The target is an Archease domain-containing protein from unclassified Planctomycetota.

Target sequence: MAKQCCTFEHTADLGLSARADSLAELLEALGEGLAAEICPSEQVRPAQVREAEARSEDGEALAVDFLVEVMNAIQVDRFMVHHISAQAGEWHVRAELHGEPYDADRHAIDREVKAVTYHALRIERVEGRWQGEVILDL

Starting binder sequence: NEEEEEEKELEKVLKEAEEDLKELRKIKDLKELKEKALEFLQEIKTKHREFFKNFKNSEQYQGLVYFQREAYYILKEVAEAER

A model of the two together, with the target as the first chain:
């Protein structure tokens, strides 16, 4: 199964829900979903690469730590993300964020993500495939 | 009981986080502020993981979300100042 991510409404917050064949692809899907909610990926040129890393004690903590790295790369460091290529294992991820520096003429900022929460958080492997949900504080 | 003891520990964590945030806001050196804000963010993320199973729908748990937001805003302000 190809990686996929979709969104759902949750009060004043936003949920990401993703499925993938591997942990790495699940984290790619969640990170790309987060990035796309900040700025549509079609507005971002994958011209440069920045690295992101996270290491934690379990899958849920890893996902939170990784997504905080992605949100901060975009919103603190102003590196807009088109797509993510990741490698992951127990319990670490090393990712390439493909994108470019923020350009006010080309990049519409649709949302600001302020925190990645543990609320309703699930990162699980079901029948050999990975799925996850995470709630973002807007 | 165990839940009451854990709730008391969460209240203590929130009080300590408030004090830590207040001290963070006194730091004027941008490099030191960045380092301490990152440490604070990491501590808050760890406490989220420790408490979410029993308290994720509580007002006290929302306090941990608040502190994560404050850490994010401090990091953002430092980055703007360094530009």
């Amino acid at each position: 199964m190809a990686k996929q991510c979709c969104t759902f409404e949750h009060t004043a917050d936003l949920g990401l829900s993703a499925r993938a064949d591997s942990l790495a692809e699940l984290l790619e899907a969640l990170g790309e979903g987060l990035a796309a909610e900040i700025c549509p990926s079609e507005q971002v040129r994958p011209a440069q690469v920045r690295e992101a890393e996270a290491r934690s004690e379990d899958g849920e903590a890893l996902a939170v730590d990784f997504l905080v790295e992605v949100m901060n790369a975009i919103q603190v460091d102003r590196f807009m993300v088109h797509h993510i290529s990741a490698q992951a294992g127990e319990w670490h991820v090393r990712a390439e964020l493909h994108g470019e520096p923020y350009d006010a003429d080309r990049h519409a900022i649709d949302r600001e993500v302020k925190a990645v929460t543990y609320h309703a958080l699930r990162i699980e492997r079901v029948e050999g495939r990975w799925q996850g949900e995470v709630i973002l504080d807007l | 009981n165990e839940e009451e003891e854990e709730e008391k520990e969460l209240e203590k964590v929130l009080k300590e986080a408030e004090e830590d945030l207040k001290e963070l806001r006194k730091i004027k050196d941008l490099k030191e502020l960045k380092e301490k804000a990152l440490e604070f963010l990491q501590e808050i993320k760890t406490k989220h993981r420790e408490f979410f199973k029993n308290f994720k729908n509580s007002e006290q748990y929302q306090g941990l979300v608040y502190f994560q937001r404050e850490a994010y805003y401090i990091l953002k302000e430092v980055a703007e100042a360094e530009r």

All structures and binding effects described here are predicted by computation, and none has been measured in the laboratory.

## Mutant 1: Lys45, Phe52 and Glu80

Relative to the starting design, Lys45 to Ile, Phe52 to Ile and Glu80 to Trp together are predicted to weaken the association greatly. In the binder's second helix, Ile45 still touches target Val68 but cannot form the lysine's salt bridge with target Asp65, and Ile52 loses the phenylalanine's contact with target Tyr118. In the third helix, Trp80 gains a hydrogen bond to the backbone of target Gln75 and lies against target Arg78 and Tyr102. The losses apparently outweigh the gains, and the starting design remains the working design.

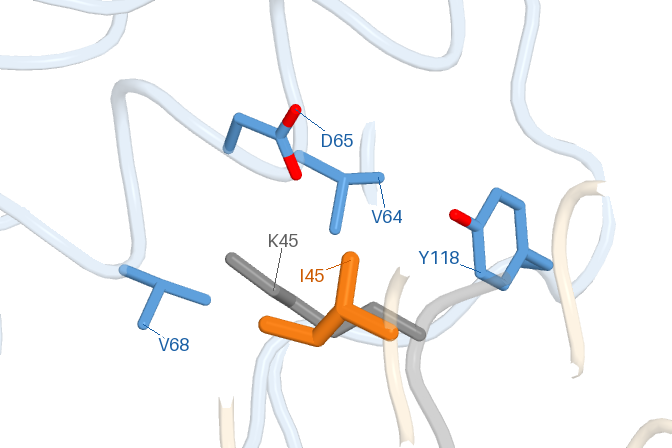
Lys45 to Ile near target Val64, Asp65, Val68 and Tyr118, with the old side chain in gray, the new one in orange and target residues in blue. The close-ups each come from a single predicted structure, whose polar contacts are dashed; some don't hold up in repeat predictions, and the text doesn't count them.

## Mutant 2: Lys45

Lys45 to Arg has a strongly unfavorable predicted effect on binding. Arginine keeps the positive charge, the salt bridge with target Asp65 and the contact with target Val68, so the contacts do not explain the result. The mutation is dropped.

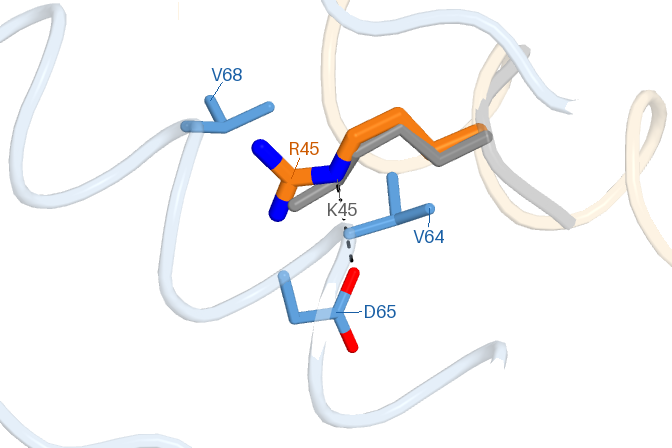
Lys45 to Arg beside target Val64, Asp65 and Val68.

## Mutant 3: Tyr72, Ala79 and Arg83

With Tyr72 to Gln, Ala79 to Thr and Arg83 to His in place, the binder is expected to bind much worse, and it cannot be reliably positioned on the target. Tyr72, in the third helix, normally lies against target Met71, Gln75, Val76, Glu112 and Lys114 and hydrogen bonds to Gln75 and Glu112. Binder Ala79 and the terminal Arg83 both meet target Val76. Losing the large ring is a plausible cause, although the mutations are not separated. None is kept.

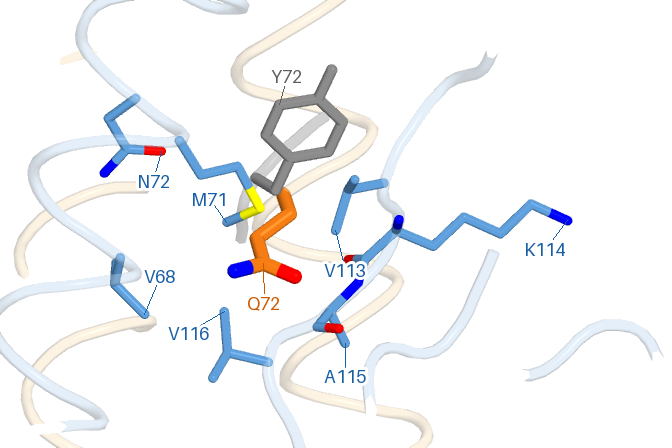
Tyr72 to Gln among target Val68, Met71, Asn72 and Val113 to Val116.

## Mutant 4: Lys45, Arg69 and Tyr73

Lys45 to Ser, Arg69 to Asn and Tyr73 to Leu make the modelled hold far looser, leaving the binding arrangement uncertain. Short, neutral side chains replace the two that form salt bridges with target Asp65 and Asp137, while Tyr73 is a contact for target Lys114. The loss of charge pairing may account for the decline, and the working design is unchanged.

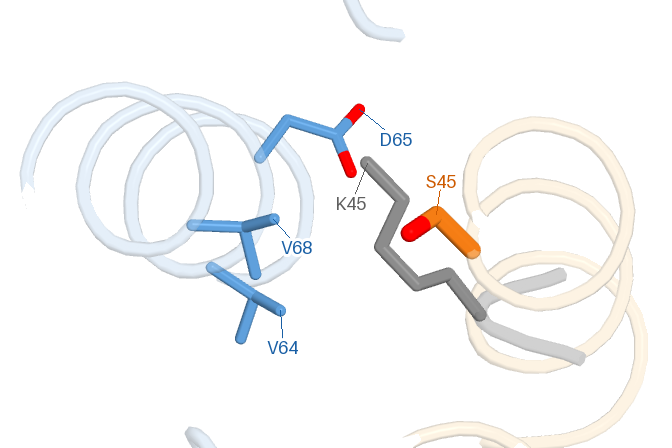
Lys45 to Ser near target Val64, Asp65 and Val68.

## Mutant 5: His48

Compared with the working design, His48 to Glu greatly strengthens the predicted association. This second-helix position rests against target Tyr118 both before and after, and binder Phe52 gains a contact with target His119. The glutamate may help the helix settle against this target loop, but it forms no new salt bridge or hydrogen bond with the target, and the contacts explain little of so large a gain. Glu48 is carried forward.

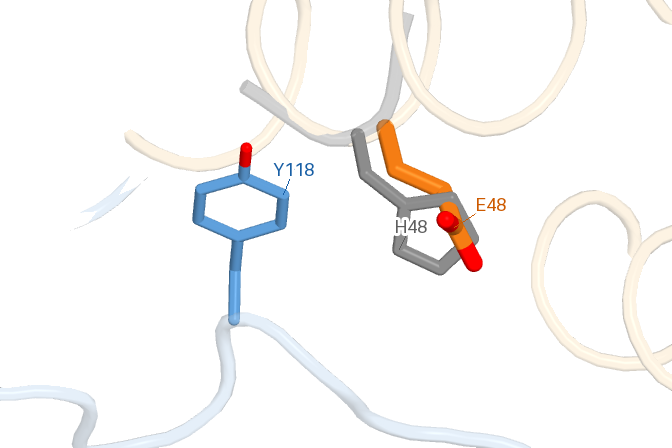
His48 to Glu beside target Tyr118.

## Mutant 6: Arg83

The computed effect of Arg83 to Gln is unfavorable for binding. At the binder's C-terminus, Arg83 hydrogen bonds to the backbone of target Val76 and lies along target Arg78 despite their like charges. Gln83 only grazes Arg78 and lacks the hydrogen bond, and a salt bridge that binder Glu80 makes with Arg78 in the working design also disappears. These interactions seem to be worth more than relief of the repulsion, so Arg83 stays.

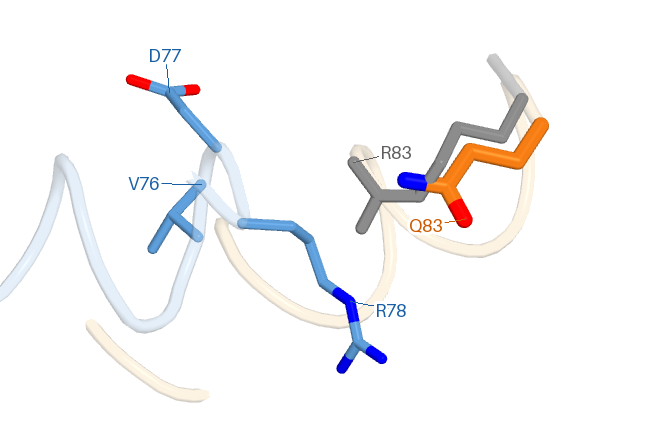
Arg83 to Gln near target Val76, Asp77 and Arg78.

## Mutant 7: Val65, Arg69 and Glu80

Carrying Val65 to Leu, Arg69 to Phe and Glu80 to Ala, the binder is predicted to bind far worse, with no dependable placement. All three positions are in the third helix, where Val65 fits against target Thr117 and Asp137, Arg69 pairs with Asp137, and Glu80 pairs with target Arg78. Hydrophobic replacements cannot make either salt bridge, which may be the reason. The mutant is discarded.

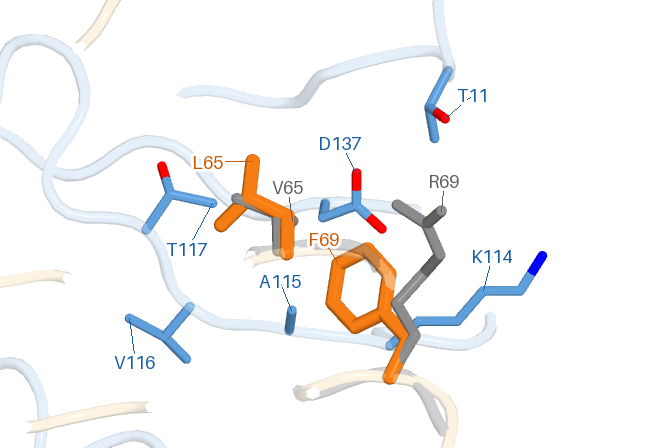
Arg69 to Phe and Val65 to Leu, laid onto the earlier design's pose, near target Thr11, Lys114 to Thr117 and Asp137.

## Mutant 8: Arg49, Gln62 and Gly63

Arg49 to Gly, Gln62 to Glu and Gly63 to Asp tighten the predicted hold. In the second helix, Gly49 gives up a salt bridge with target Asp58 and most of the contact with target Tyr118. In the third, Glu62 gains a contact with target His119, while position 63 remains without a lasting target contact. Binder Phe52 trades His119 for target Glu60 and Leu121, and binder Lys53 gains a salt bridge with target Glu57. Removing the long arginine may let the helix reseat, but no mutation can be credited individually. All three join the working design.

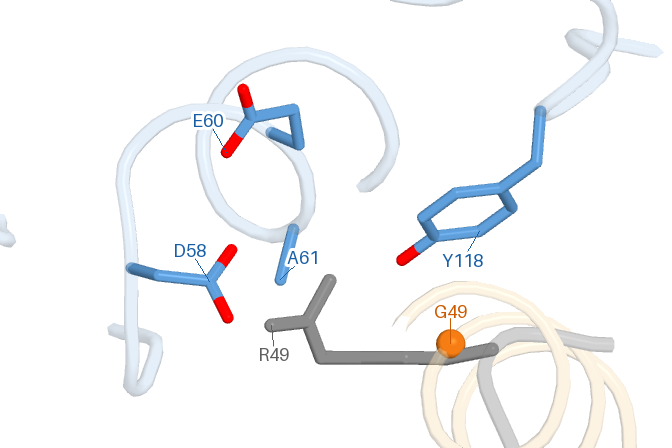
Arg49 to Gly near target Asp58, Glu60, Ala61 and Tyr118.

## Mutant 9: Tyr73

Against the updated working design, Tyr73 to Asp leaves the predicted association essentially unaltered. The tyrosine touches target Lys114, whereas the aspartate makes no persistent contact despite its complementary charge. Binder Phe52 also returns to target His119, and the bridge from binder Lys53 to target Glu57 lapses. The ring at position 73 therefore appears dispensable, but Tyr73 is retained because nothing is gained.

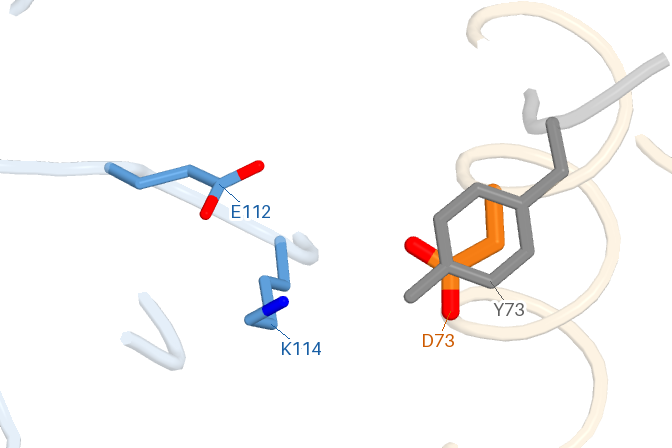
Tyr73 to Asp near target Glu112 and Lys114.

## Mutant 10: Arg69, Tyr73 and Lys76

The combination of Arg69 to Lys, Tyr73 to Asp and Lys76 to Ile is computed to be highly unfavorable, and no clear binding mode emerges. Because Asp73 is tolerated alone, suspicion falls on the other two mutations or on their combination with it. Isoleucine cannot reproduce the salt bridge from Lys76 to target Glu112, and lysine may not match the reach of Arg69 toward target Asp137. None is adopted.

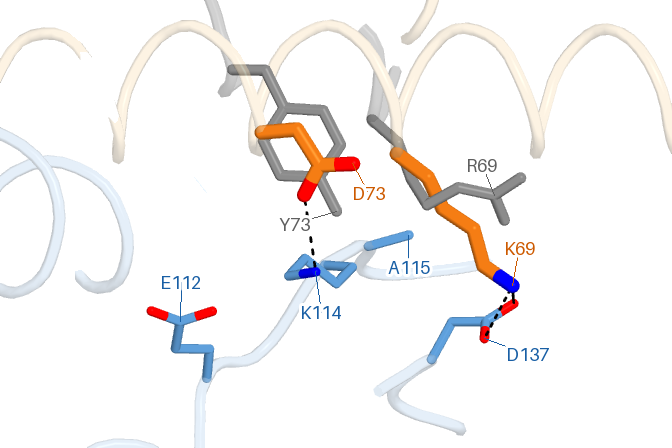
Arg69 to Lys and Tyr73 to Asp near target Glu112, Lys114, Ala115 and Asp137.

## Mutant 11: Tyr72

With Tyr72 to Met alone, the binder is expected to bind much more poorly. Methionine keeps the contacts with target Met71 and Lys114 but loses those with Gln75, Val76 and Glu112, including the hydrogen bonds. A new salt bridge between binder Lys34 and target Asp77 does not compensate. The site appears to need both a broad ring and a polar tip, which a flexible hydrophobic chain cannot supply. Tyr72 stays.

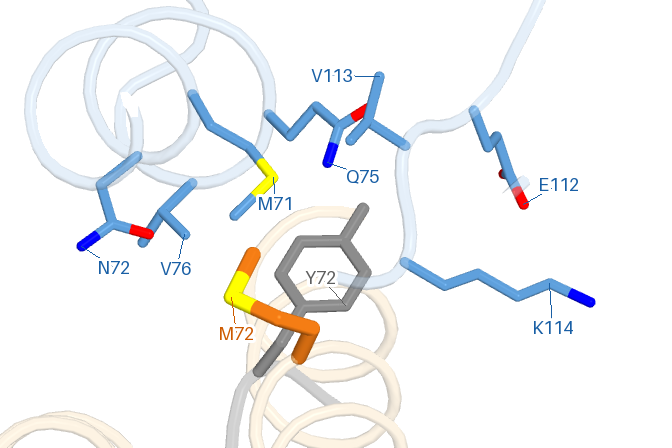
Tyr72 to Met among target Met71, Asn72, Gln75, Val76 and Glu112 to Lys114.

## Mutant 12: Leu41, Lys45 and Gln60

After Leu41 to Gln, Lys45 to Arg and Gln60 to Leu, the modelled hold is neither appreciably tighter nor looser. Gln41, in the second helix, turns a marginal contact into a hydrogen bond with target Asn72. Arg45 preserves the bridge to target Asp65, and position 60 makes no stable target contact in either form. Binder Lys34 pairs with target Asp77, but binder Gln68 loses its hydrogen bond to the backbone of target Val116. The contrast with mutant 2 suggests that the cost of Arg45 depends on the rest of the binder or is offset here. The mutations are not kept.

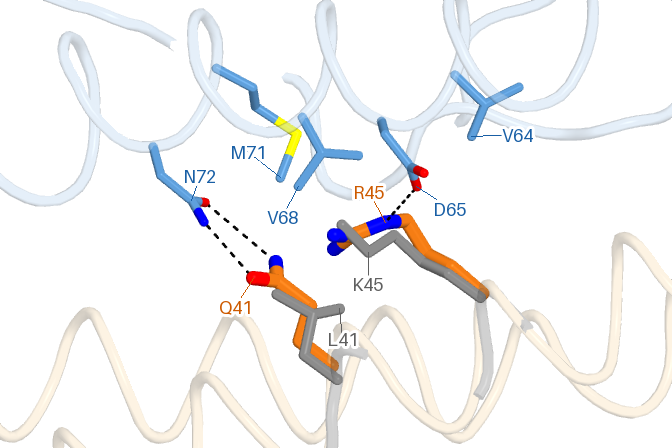
Lys45 to Arg and Leu41 to Gln near target Val64, Asp65, Val68, Met71 and Asn72.

## Mutant 13: Lys45, Arg69 and Tyr72

Relative to the working design, Lys45 to Arg, Arg69 to Lys and Tyr72 to Met sharply weaken the predicted association, and the binder's position becomes unreliable. Both basic positions keep their charge, but Met72 cannot make the tyrosine's hydrogen bonds to target Gln75 and Glu112. That mutation is already very costly alone, so this mutant says little about the other two. It is set aside.

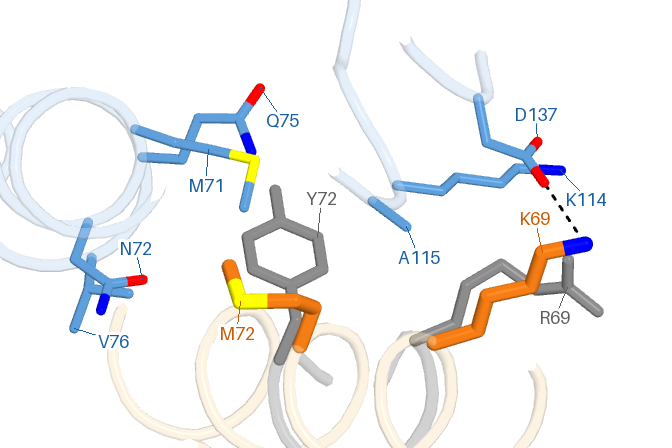
Tyr72 to Met and Arg69 to Lys near target Met71, Asn72, Gln75, Val76, Lys114, Ala115 and Asp137.

## Mutant 14: Lys53

Lys53 to Phe is predicted to be very unfavorable for binding and yields no trustworthy model of the complex. In the working design, this second-helix lysine forms salt bridges with Glu57 and Asp58 in a target loop. An uncharged aromatic ring is probably a poor partner for that acidic patch. Lys53 is retained.

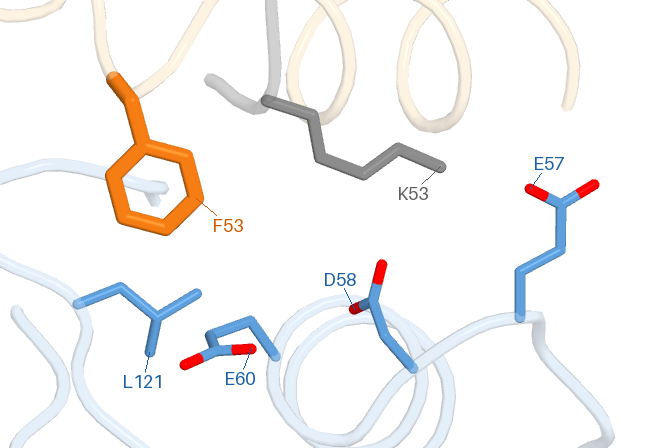
Lys53 to Phe, laid onto the earlier design's pose, near target Glu57, Asp58, Glu60 and Leu121.

## Mutant 15: Glu62

With Glu62 to Pro in place, the binder is expected to bind about as well as before. Both position 62 and binder Tyr61 lose contact with target His119, suggesting that these contacts contribute little. Proline usually disrupts helices but may be tolerated this near the start of the third helix. The working design keeps Glu62.

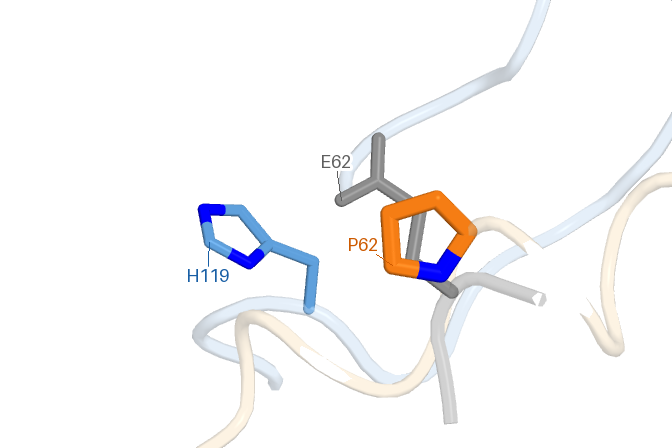
Glu62 to Pro beside target His119.

## Mutant 16: Lys45

Lys45 to Gln loosens the computed hold. Glutamine still touches target Val68 but replaces the salt bridge to target Asp65 with a neutral hydrogen bond. Binder Val65 also loses contact with target Asp137. Charge pairing probably helps at position 45, although mutant 2 shows that charge alone is not sufficient. Lys45 stays.

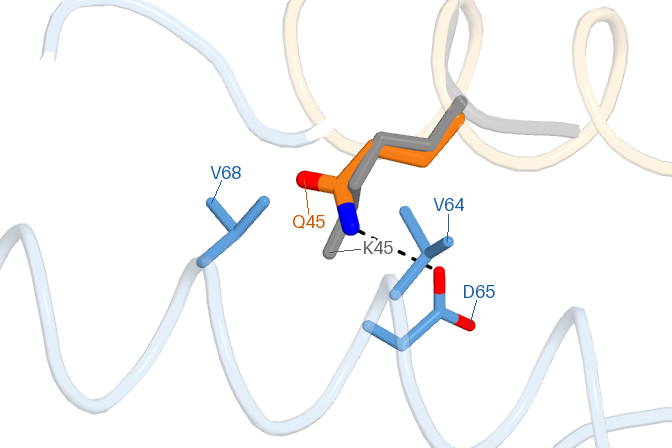
Lys45 to Gln beside target Val64, Asp65 and Val68.

## Mutant 17: Glu59, Tyr72 and Arg83

Glu59 to Asp, Tyr72 to Met and Arg83 to Ala are predicted to leave the association far weaker than in the working design. Position 59 loses only a glancing contact with target His119. Met72 again reaches just target Met71 and Lys114, and Ala83 lacks the hydrogen bond to the backbone of target Val76. Binder Lys53 also loses its salt bridges. The result agrees with the single mutants at positions 72 and 83, and nothing is carried forward.

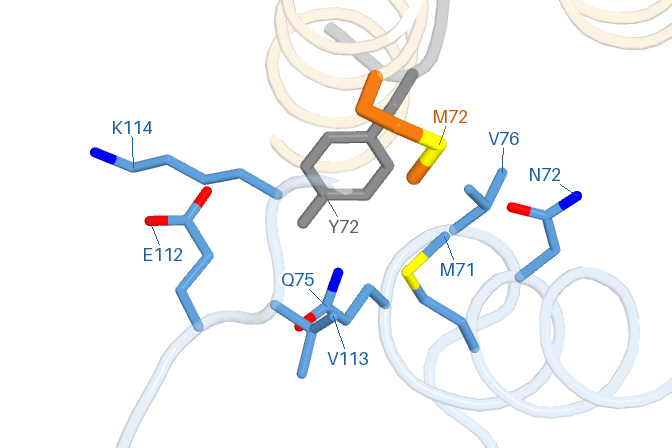
Tyr72 to Met near target Met71, Asn72, Gln75, Val76 and Glu112 to Lys114.

## Mutant 18: Lys45, Glu59 and Arg69

The modelled effect of Lys45 to Pro, Glu59 to Asp and Arg69 to Glu is strongly unfavorable, with the binder's placement unresolved. Proline removes the partner for target Asp65 and may distort the second helix, while Glu69 puts a negative charge where arginine pairs with target Asp137. Either seems a likelier cause than shortening the peripheral Glu59. The mutant is not adopted.

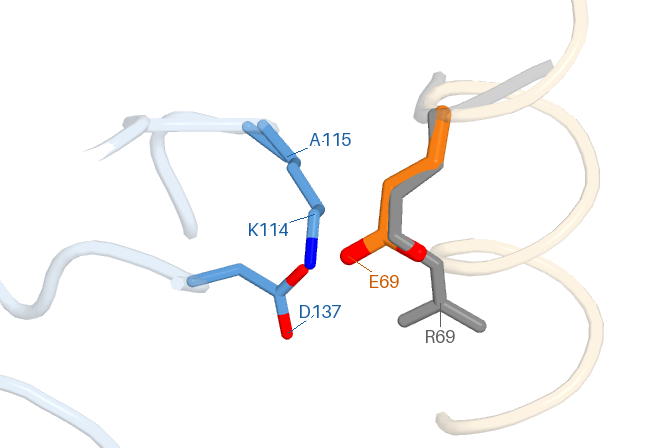
Arg69 to Glu, laid onto the earlier design's pose, near target Lys114, Ala115 and Asp137.

## Mutant 19: Phe52, Gln68 and Ala79

With Phe52 to Val, Gln68 to Met and Ala79 to Trp, the binder is expected to bind much worse, and its orientation is uncertain. Valine is much smaller than the ring that meets target Glu60, Tyr118 and Leu121. Methionine cannot replace the glutamine's hydrogen bond to the backbone of target Val116, and tryptophan may crowd target Val76. Their separate effects are unknown, and none is kept.

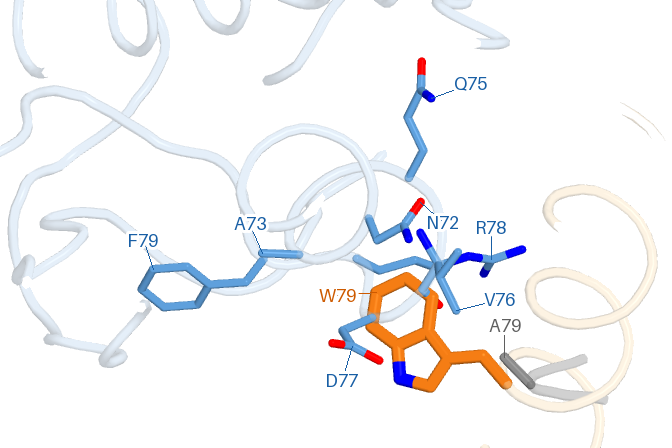
Ala79 to Trp, laid onto the earlier design's pose, near target Asn72, Ala73 and Gln75 to Phe79.

## The final design and what the target favors

The best design is mutant 8, which carries His48 to Glu, Arg49 to Gly, Gln62 to Glu and Gly63 to Asp. It is predicted to bind far better than the starting design, and its interface is modelled with confidence.

Final binder sequence: NEEEEEEKELEKVLKEAEEDLKELRKIKDLKELKEKALEFLQEIKTKEGEFFKNFKNSEQYEDLVYFQREAYYILKEVAEAER

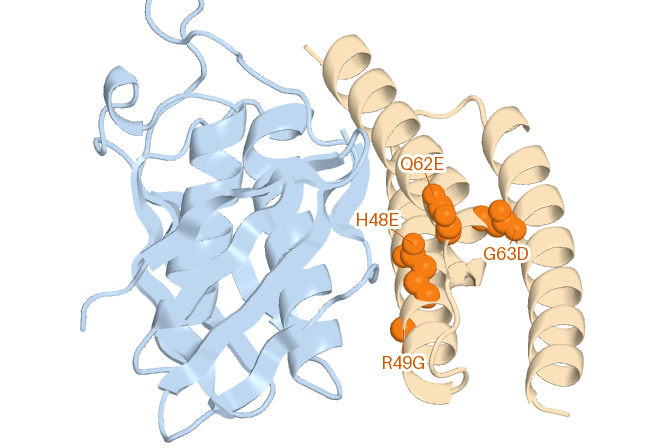
The final complex, with the target in pale blue, the binder in pale orange and the side chains that differ from the start as orange spheres.

The predictions favor a binder whose second and third helices combine aromatic contacts with well-placed charges. Single mutations give the firmest support to Tyr72, with its ring and hydroxyl between target Met71, Gln75, Val76, Glu112 and Lys114, and to Glu48 beside target Tyr118. They also favor Lys53 facing target Glu57 and Asp58, Lys45 facing target Asp65, and Arg83 reaching the backbone of target Val76.

Evidence from combined mutations is less direct. It favors an aromatic residue at position 52, a compact hydrophobic one at 65, glutamine at 68 for the backbone of target Val116, and a small residue at 79. It also supports binder Arg69, Lys76 and Glu80 opposite target Asp137, Glu112 and Arg78, respectively. Binder Tyr61 hydrogen bonds to the backbone of target Tyr118 but is untested, and the benefit of Gly49, Glu62 and Asp63 is predicted only for the group.

Binder positions 62 and 73 tolerate the single substitutions tried. Elsewhere, the predictions argue against removing the Tyr72 ring, replacing salt-bridging residues with neutral or oppositely charged ones, and assuming that lysine and arginine are interchangeable.